# Fitting a minibinder to a Chitinophaga DUF2185 protein

How can a binder cover an oily patch surrounded by charge? On this DUF2185 domain-containing protein from Chitinophaga, aromatic and aliphatic side chains lie beside an exposed strand edge and many acidic groups. A 90-residue minibinder approaches with a strand and a helix. Every structure here, and every gain, loss or tie, is a computational estimate rather than a measurement.

Target sequence: MNSFNDPLNTAVFTTRFVIKDGELIHHVFHHEDDGAWEFTGATQAQDDKDYMVVALEEIIMRDATVMELSDLPLGEGAYRPSKDAPWQRFELENH

Starting binder: EKEKILEFEIEISIFRGMTDDEIVEHIEKILKRLFKILKRRRDDDDDEDDEEIEKEVEEVIEELVEKAEEYIDDGVEVIIFEFRLKRRKR

Here is the predicted structure of the unmutated complex.
């Protein structure tokens, strides 16, 4: 099992649906322009109040499978259709 | 123009071990990233609004830092707060 090089209190972006409603994390993004991590579930955020900023540790404690993505390069994302499915990596669009 | 109320939640533990100056810079970066995410969702790319948003962030940032420091001093690990952001005229 890999681990993130980032400190556990690194700010990451997620949604209230993941944090408060317990939605499975389906997508992970490692944004190239500022290095931000984003973790989202199936419910798309529609407004600013749907977003939350939490410590990286909070995401890991909720779903340790994200540790498999600790080496996800800048500008890449990952997706899985279910908790037992493997992560599928893809490149983010650069524009 | 109407006042925009920006509501989002920040876990205060992300500021653990930071100085006041580091907290200021961190909050500024967080807000700038959030605005980029929100613009991406709205398909709105007016660059002139970005400069106005940065000024608005700077005006509220001291209050956000004080709240973060207060919660850290109280030993709270997870804090949810919201803040009001006034949009400048376009």
């Amino acid at each position: 099992m890999n681990s993130f090089n980032d400190p556990l209190n690194t700010a990451v972006f997620t949604t209230r649906f993941v944090i408060k409603d317990g939605e499975l994390i389906h997508h992970v993004f490692h944004h190239e322009d500022d290095g931000a991590w984003e973790f989202t579930g199936a419910t798309q955020a529609q407004d600013d109040k749907d977003y939350m900023v939490v410590a990286l540790e909070e995401i890991i404690m909720r779903d340790a499978t994200v540790m498999e993505l600790s080496d996800l390069p800048l500008g890449e994302g990952a997706y899985r259709p279910s908790k037992d499915a493997p992560w599928q990596r893809f490149e983010l669009e650069n524009h | 123009e109407k006042e925009k109320i920006l509501e989002f939640e920040i876990e205060i533990s992300i500021f653990r071990g930071m100085t006041d100056d580091e907290i200021v810079e961190h909050i500024e970066k967080i807000l700038k990233r959030l605005f980029k995410i929100l613009k991406r969702r709205r398909d709105d790319d007016d660059d002139e609004d970005d400069e106005e948003i940065e000024k608005e962030v700077e005006e509220v940032i001291e209050e956000l830092v004080e709240k973060a420091e207060e919660y850290i001093d109280d030993g709270v690990e997870v804090i949810i707060f919201e803040f009001r952001l006034k949009r400048r005229k376009r």

Each round alters the parent, the best binder so far.

## 1. Positions 7 and 33

With serine in place of Glu7 and isoleucine in place of Arg33, is binding tightened or loosened? Greatly loosened, the prediction says, and the parent stays.

No reliable pose emerges. Glu7 bonds through its backbone, which serine retains. Suspicion therefore falls on losing Arg33, whose salt bridges to target Asp33 and Asp34 isoleucine cannot make.

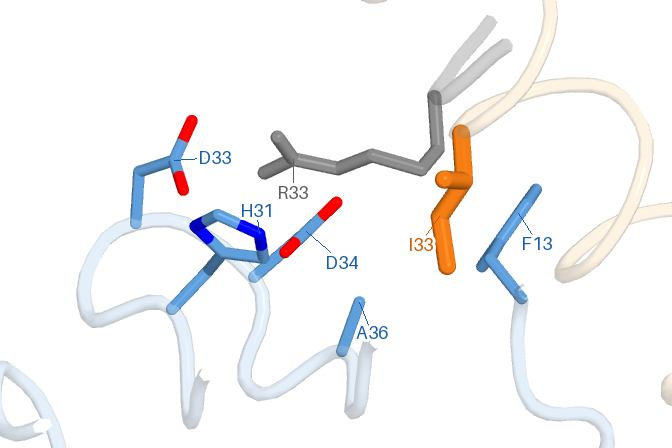
Isoleucine replacing Arg33, overlaid on the parent's pose near target Phe13, Asp33 and Asp34, with the old side chain gray, the new orange and the target blue. Throughout, dashed lines are the polar contacts of just the one model drawn; a bond that most other predictions lack is treated as absent in the text.

## 2. Positions 11 and 14

Is binding gained or reduced with histidine in place of Glu11 and valine in place of Ile14? Gained, as modelled, and both carry forward.

Glu11 puts negative charge beside target Glu58. Histidine hydrogen-bonds to that residue instead and also touches target Met52. Val14 adds contact with target Val54. Relieving repulsion plausibly helps, though neither substitution is tested alone.

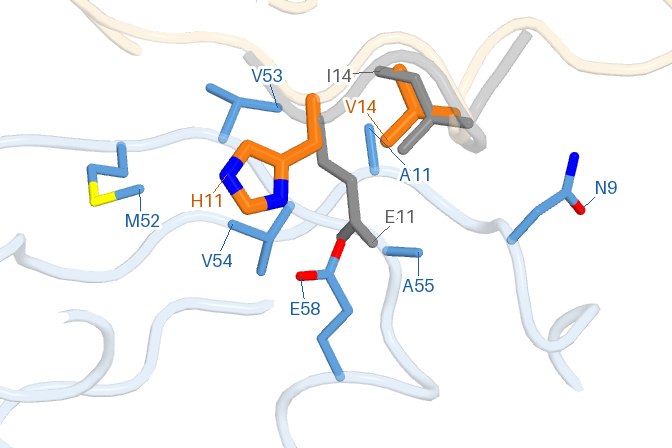
Histidine replacing Glu11 and valine replacing Ile14, near target Val54, Ala55 and Glu58.

## 3. Positions 6, 34 and 41

How would you classify binding with valine in place of Leu6, alanine in place of Leu34 and leucine in place of Arg41? Sharply decreased, by prediction, so none is kept.

In the parent, Leu6 meets target Asp48, Leu34 meets target Tyr51, and Arg41 hydrogen-bonds to the target backbone at Ala45 and Gln46. The variant has no dependable pose to reveal which change matters.

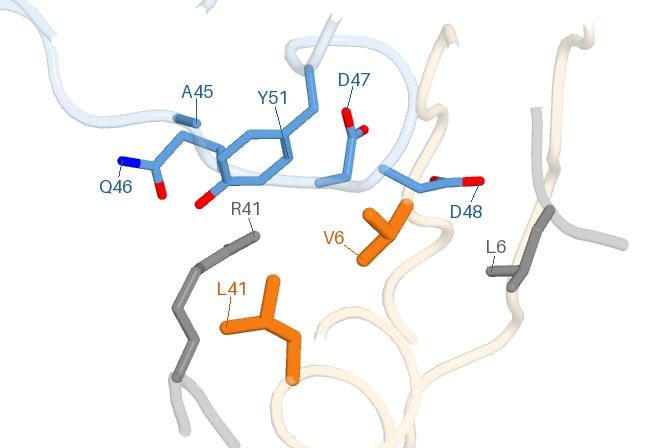
Leucine replacing Arg41 and valine replacing Leu6, overlaid on the parent's pose near target Gln46 and Asp48.

## 4. Positions 38, 47 and 56

With alanine in place of Leu38, proline in place of Asp47 and isoleucine in place of Glu56, is binding tightened or loosened? Seemingly neither, in the model. The parent stands.

Shortening Leu38 leaves it only grazing target Asp48 and Tyr51, but binder Leu34 picks up target Phe13 and Val53, perhaps compensating. The other substituted positions make no lasting target contact.

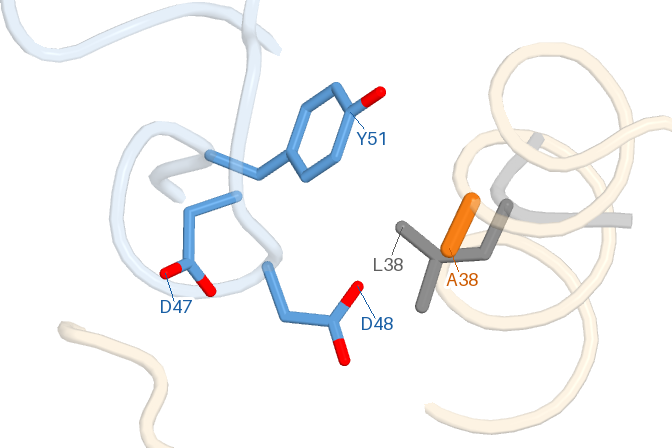
Alanine replacing Leu38, near target Asp48 and Tyr51.

## 5. Position 30

Is binding gained or reduced with valine in place of Ile30? Reduced, according to the computation, so isoleucine stays.

Ile30 spans target Ala11, Phe13 and Val53. Valine, one carbon smaller, no longer reaches Ala11, suggesting that this nonpolar patch needs the longer side chain.

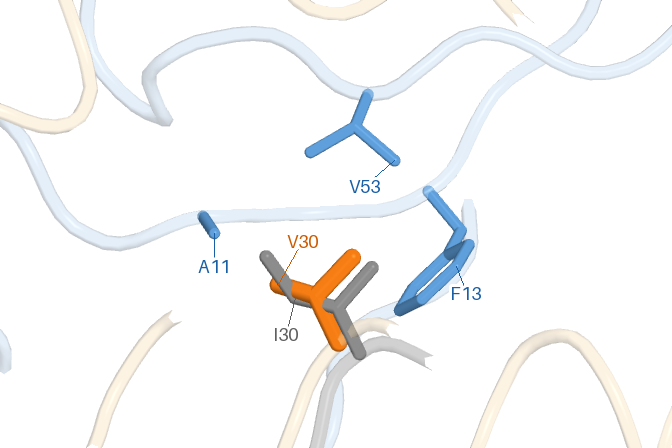
Valine replacing Ile30, near target Ala11, Phe13 and Val53.

## 6. Positions 8, 30 and 38

How would you classify binding with asparagine in place of Phe8, valine in place of Ile30 and tryptophan in place of Leu38? Decreased, as predicted here; the parent remains.

Val30 now holds only target Val53. Trp38 hydrogen-bonds to target Asp48 but gives up target Tyr51, while Asn8, like phenylalanine, only brushes the surface. The new bond apparently cannot repay the lost packing.

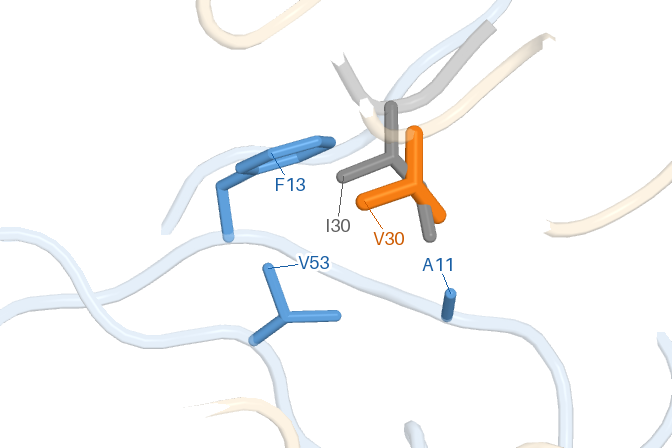
Valine replacing Ile30, with target Ala11, Phe13 and Val53.

## 7. Positions 9, 14 and 40

With isoleucine in place of both Glu9 and Val14, and serine in place of Arg40, is binding tightened or loosened? Much loosened, by the look of the model, and all are dropped.

No trustworthy pose forms. The starting binder tolerates Ile14, and Arg40 is peripheral in the parent. The likeliest cost is losing Glu9's salt bridge to target Lys20.

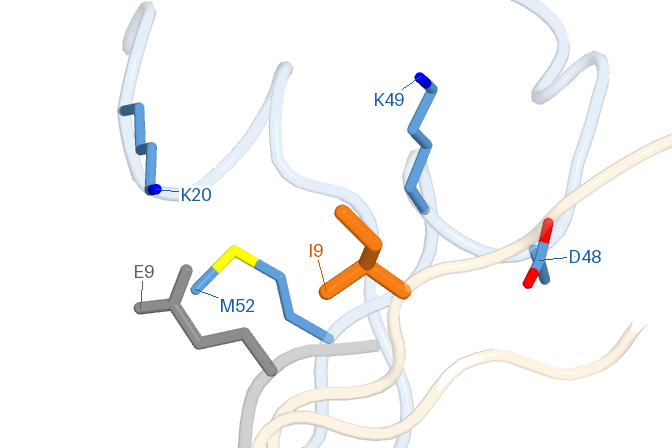
Isoleucine replacing Glu9, overlaid on the parent's pose near target Lys20 and Met52.

## 8. Position 33

Is binding gained or reduced with phenylalanine in place of Arg33? Heavily reduced, by prediction, so arginine stays.

This substitution alone leaves no convincing pose. Arginine lies against target Phe13, hydrogen-bonds to target His31 and pairs with target Asp33 and Asp34. Phenylalanine, like isoleucine earlier, offers only nonpolar surface, so the charged tip seems essential.

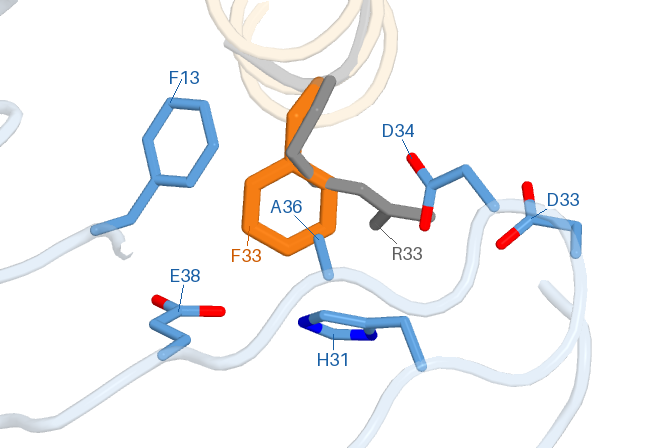
Phenylalanine replacing Arg33, overlaid on the parent's pose near target His31, Asp33 and Asp34.

## 9. Positions 7, 11 and 38

How would you classify binding with lysine in place of Glu7, methionine in place of His11 and threonine in place of Leu38? The computed binding is decreased, and the parent stands.

Met11 preserves the backbone pairing with target Val53, but loses histidine's bond to target Glu58 and its contact with target Met52. Lys7 loses the backbone bond to target Asp48, and Thr38 leaves target Tyr51. Any of these could contribute.

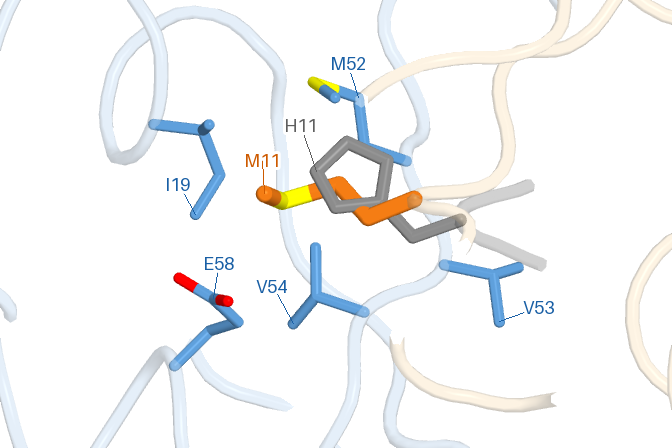
Methionine replacing His11, near target Met52, Val54 and Glu58.

## 10. Positions 6, 8 and 26

With valine in place of Leu6, isoleucine in place of Phe8 and glutamine in place of His26, is binding tightened or loosened? Tightened, the model suggests, making this the parent.

Phe8 hardly engages the target, whereas Ile8 rests on target Val53. Val6 and Gln26 maintain contact with target Asp48 and Ala11 respectively, and binder Lys4 gains a salt bridge to that aspartate. Branched valine and isoleucine generally suit strands, which may help.

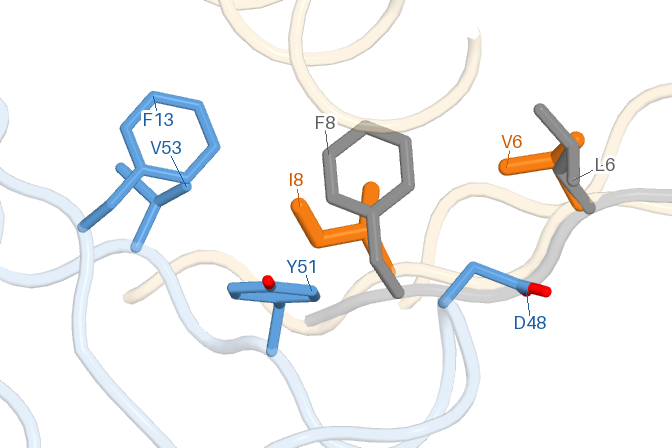
Isoleucine replacing Phe8 and valine replacing Leu6, near target Asp48 and Val53.

## 11. Positions 7, 37 and 38

Is binding gained or reduced with valine in place of Glu7, phenylalanine in place of Ile37 and methionine in place of Leu38? Neither; the prediction is essentially unchanged, and the parent stays.

Val7 keeps the backbone bond to target Asp48. Phe37 covers target Phe13 and Tyr51 as isoleucine does and adds target Glu38, while Met38 slips off that aspartate. These shifts may cancel.

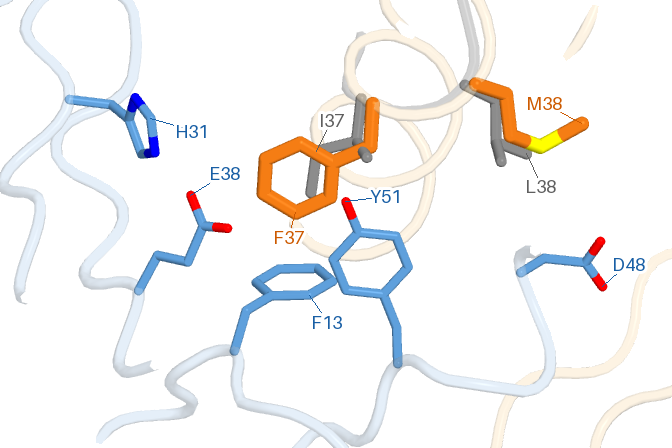
Phenylalanine replacing Ile37 and methionine replacing Leu38, near target Phe13, Asp48 and Tyr51.

## 12. Position 41

How would you classify binding with leucine in place of Arg41? Increased, by computation, and leucine carries forward.

Arginine's hydrogen bond to the backbone of target Ala45 gives way to packing against target Gln46, Asp47 and Tyr51. Nonpolar surface apparently serves better here, even beside polar residues. With Val6 also accepted, Ala34 becomes the main suspect in round 3, although the parent has since changed.

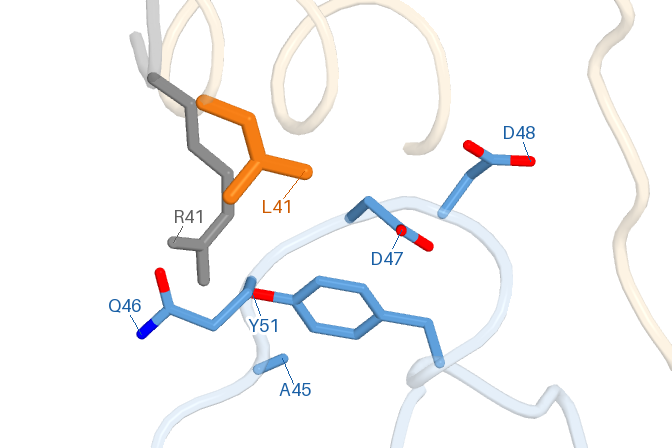
Leucine replacing Arg41, near target Gln46, Asp47 and Tyr51.

## 13. Positions 7, 12 and 41

With glycine in place of Glu7, proline in place of Ile12 and glutamate in place of Leu41, is binding tightened or loosened? Loosened, by the look of the prediction, so none is kept.

Glu41 surrenders leucine's packing and brings negative charge toward an acidic region. Gly7 still bonds to target Asp48, and position 12 stays off the interface, but glycine and proline could disturb the backbone. Binder Lys4 and Arg16 also lose salt bridges.

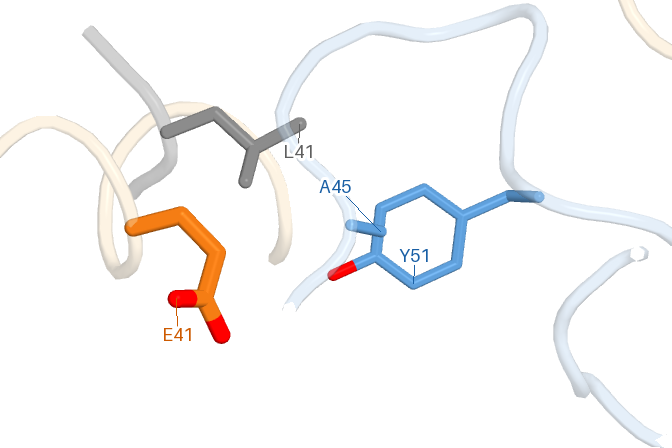
Glutamate replacing Leu41, with the parent overlaid on the new pose, near target Ala45 and Tyr51.

## 14. Positions 13, 42 and 89

Is binding gained or reduced with glutamate in place of Ser13, asparagine in place of Arg42 and alanine in place of Lys89? Gained, as computed, and this becomes the parent.

The contacts do not explain why. Glu13 trades serine's hydrogen bond to target Glu58 for contact with target Ala55, and sits near the like charge of target Glu57. The other positions have no stable target contact.

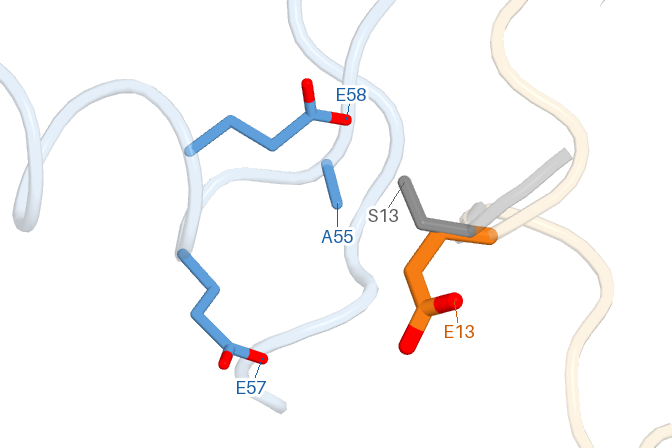
Glutamate replacing Ser13, near target Ala55, Glu57 and Glu58.

## 15. Positions 8, 16 and 26

How would you classify binding with glutamate in place of Ile8, methionine in place of Arg16 and arginine in place of Gln26? Greatly decreased, in the model; the parent remains.

No credible pose appears. Ile8 covers target Tyr51 and Val53, where burying a carboxylate is probably costly. Arg16 bonds through its backbone and Gln26 is marginal, making them weaker suspects.

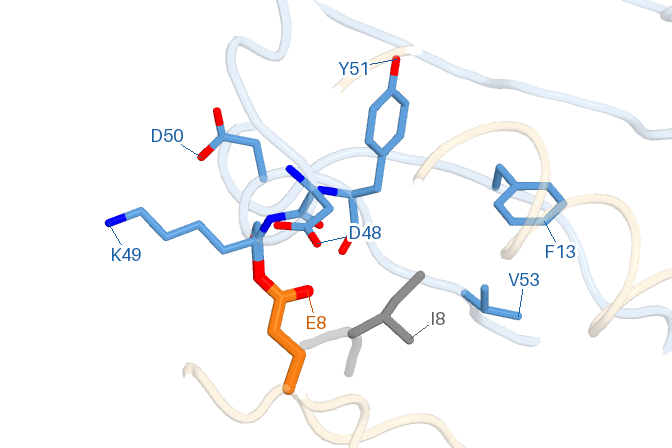
Glutamate replacing Ile8, near target Tyr51 and Val53.

## 16. Positions 4, 5 and 34

With isoleucine in place of Lys4, threonine in place of Ile5 and alanine in place of Leu34, is binding tightened or loosened? Severely loosened, the computation suggests, and all are dropped.

Ile4 cannot reproduce lysine's salt bridges to target Asp47 and Asp48, and position 5 remains marginal. Ala34 still touches target Phe13, but binder Ile8 loses target Tyr51 and Val53. Lost charge and thinner packing may both count.

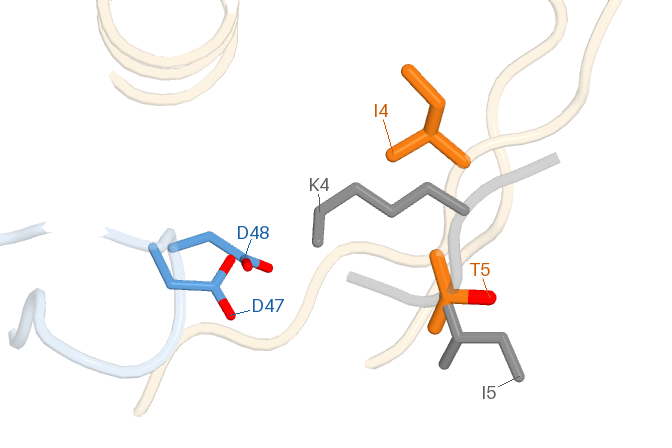
Isoleucine replacing Lys4 and threonine replacing Ile5, near target Asp47 and Asp48.

## 17. Positions 9, 10 and 34

Is binding gained or reduced with aspartate in place of Glu9, valine in place of Ile10 and alanine in place of Leu34? Sharply reduced, by prediction, so the parent stands.

Aspartate keeps the charge but may be too short: the salt bridge to target Lys20 and backbone pairing with target Val53 both vanish. Val10 still meets that valine, while Ala34 scarcely reaches target Phe13 and may share the blame.

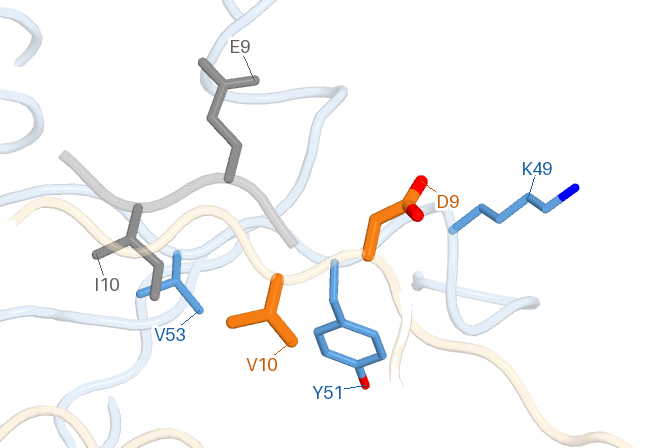
Aspartate replacing Glu9 and valine replacing Ile10, with the parent overlaid on the new pose, near target Tyr51 and Val53.

## What does this target want?

The best design comes from round 14 and retains the substitutions of rounds 2, 10 and 12. Its modelled interface is confident, and it is predicted to bind far better than the start.

Final binder: EKEKIVEIEIHIEVFRGMTDDEIVEQIEKILKRLFKILKRLNDDDDDEDDEEIEKEVEEVIEELVEKAEEYIDDGVEVIIFEFRLKRRAR

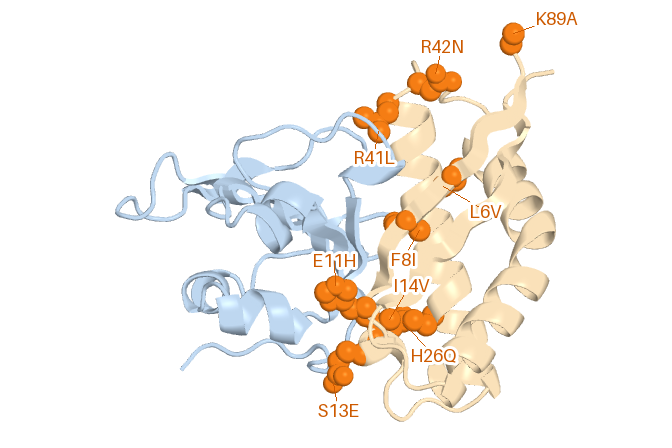
The final complex, with the target pale blue, the binder pale orange and side chains that differ from the start as orange spheres.

The predictions favor a strand that pairs with the backbone of target Val53 through binder positions 9 and 11. They favor nonpolar side chains at binder positions 8, 10, 30, 34 and 37 over target Ala11, Phe13, Tyr51 and Val53, with leucine at binder position 41 alongside.

Around that core, they favor matched polar partners: Arg33 for target Asp33 and Asp34, Glu9 for target Lys20, Lys4 for target Asp47 and Asp48, and His11 for target Glu58. The clearest things to avoid are making Arg33 nonpolar and shortening Ile30. Evidence from combined substitutions also argues against shrinking Leu34, replacing Glu9 or putting an acid at binder position 8 or 41.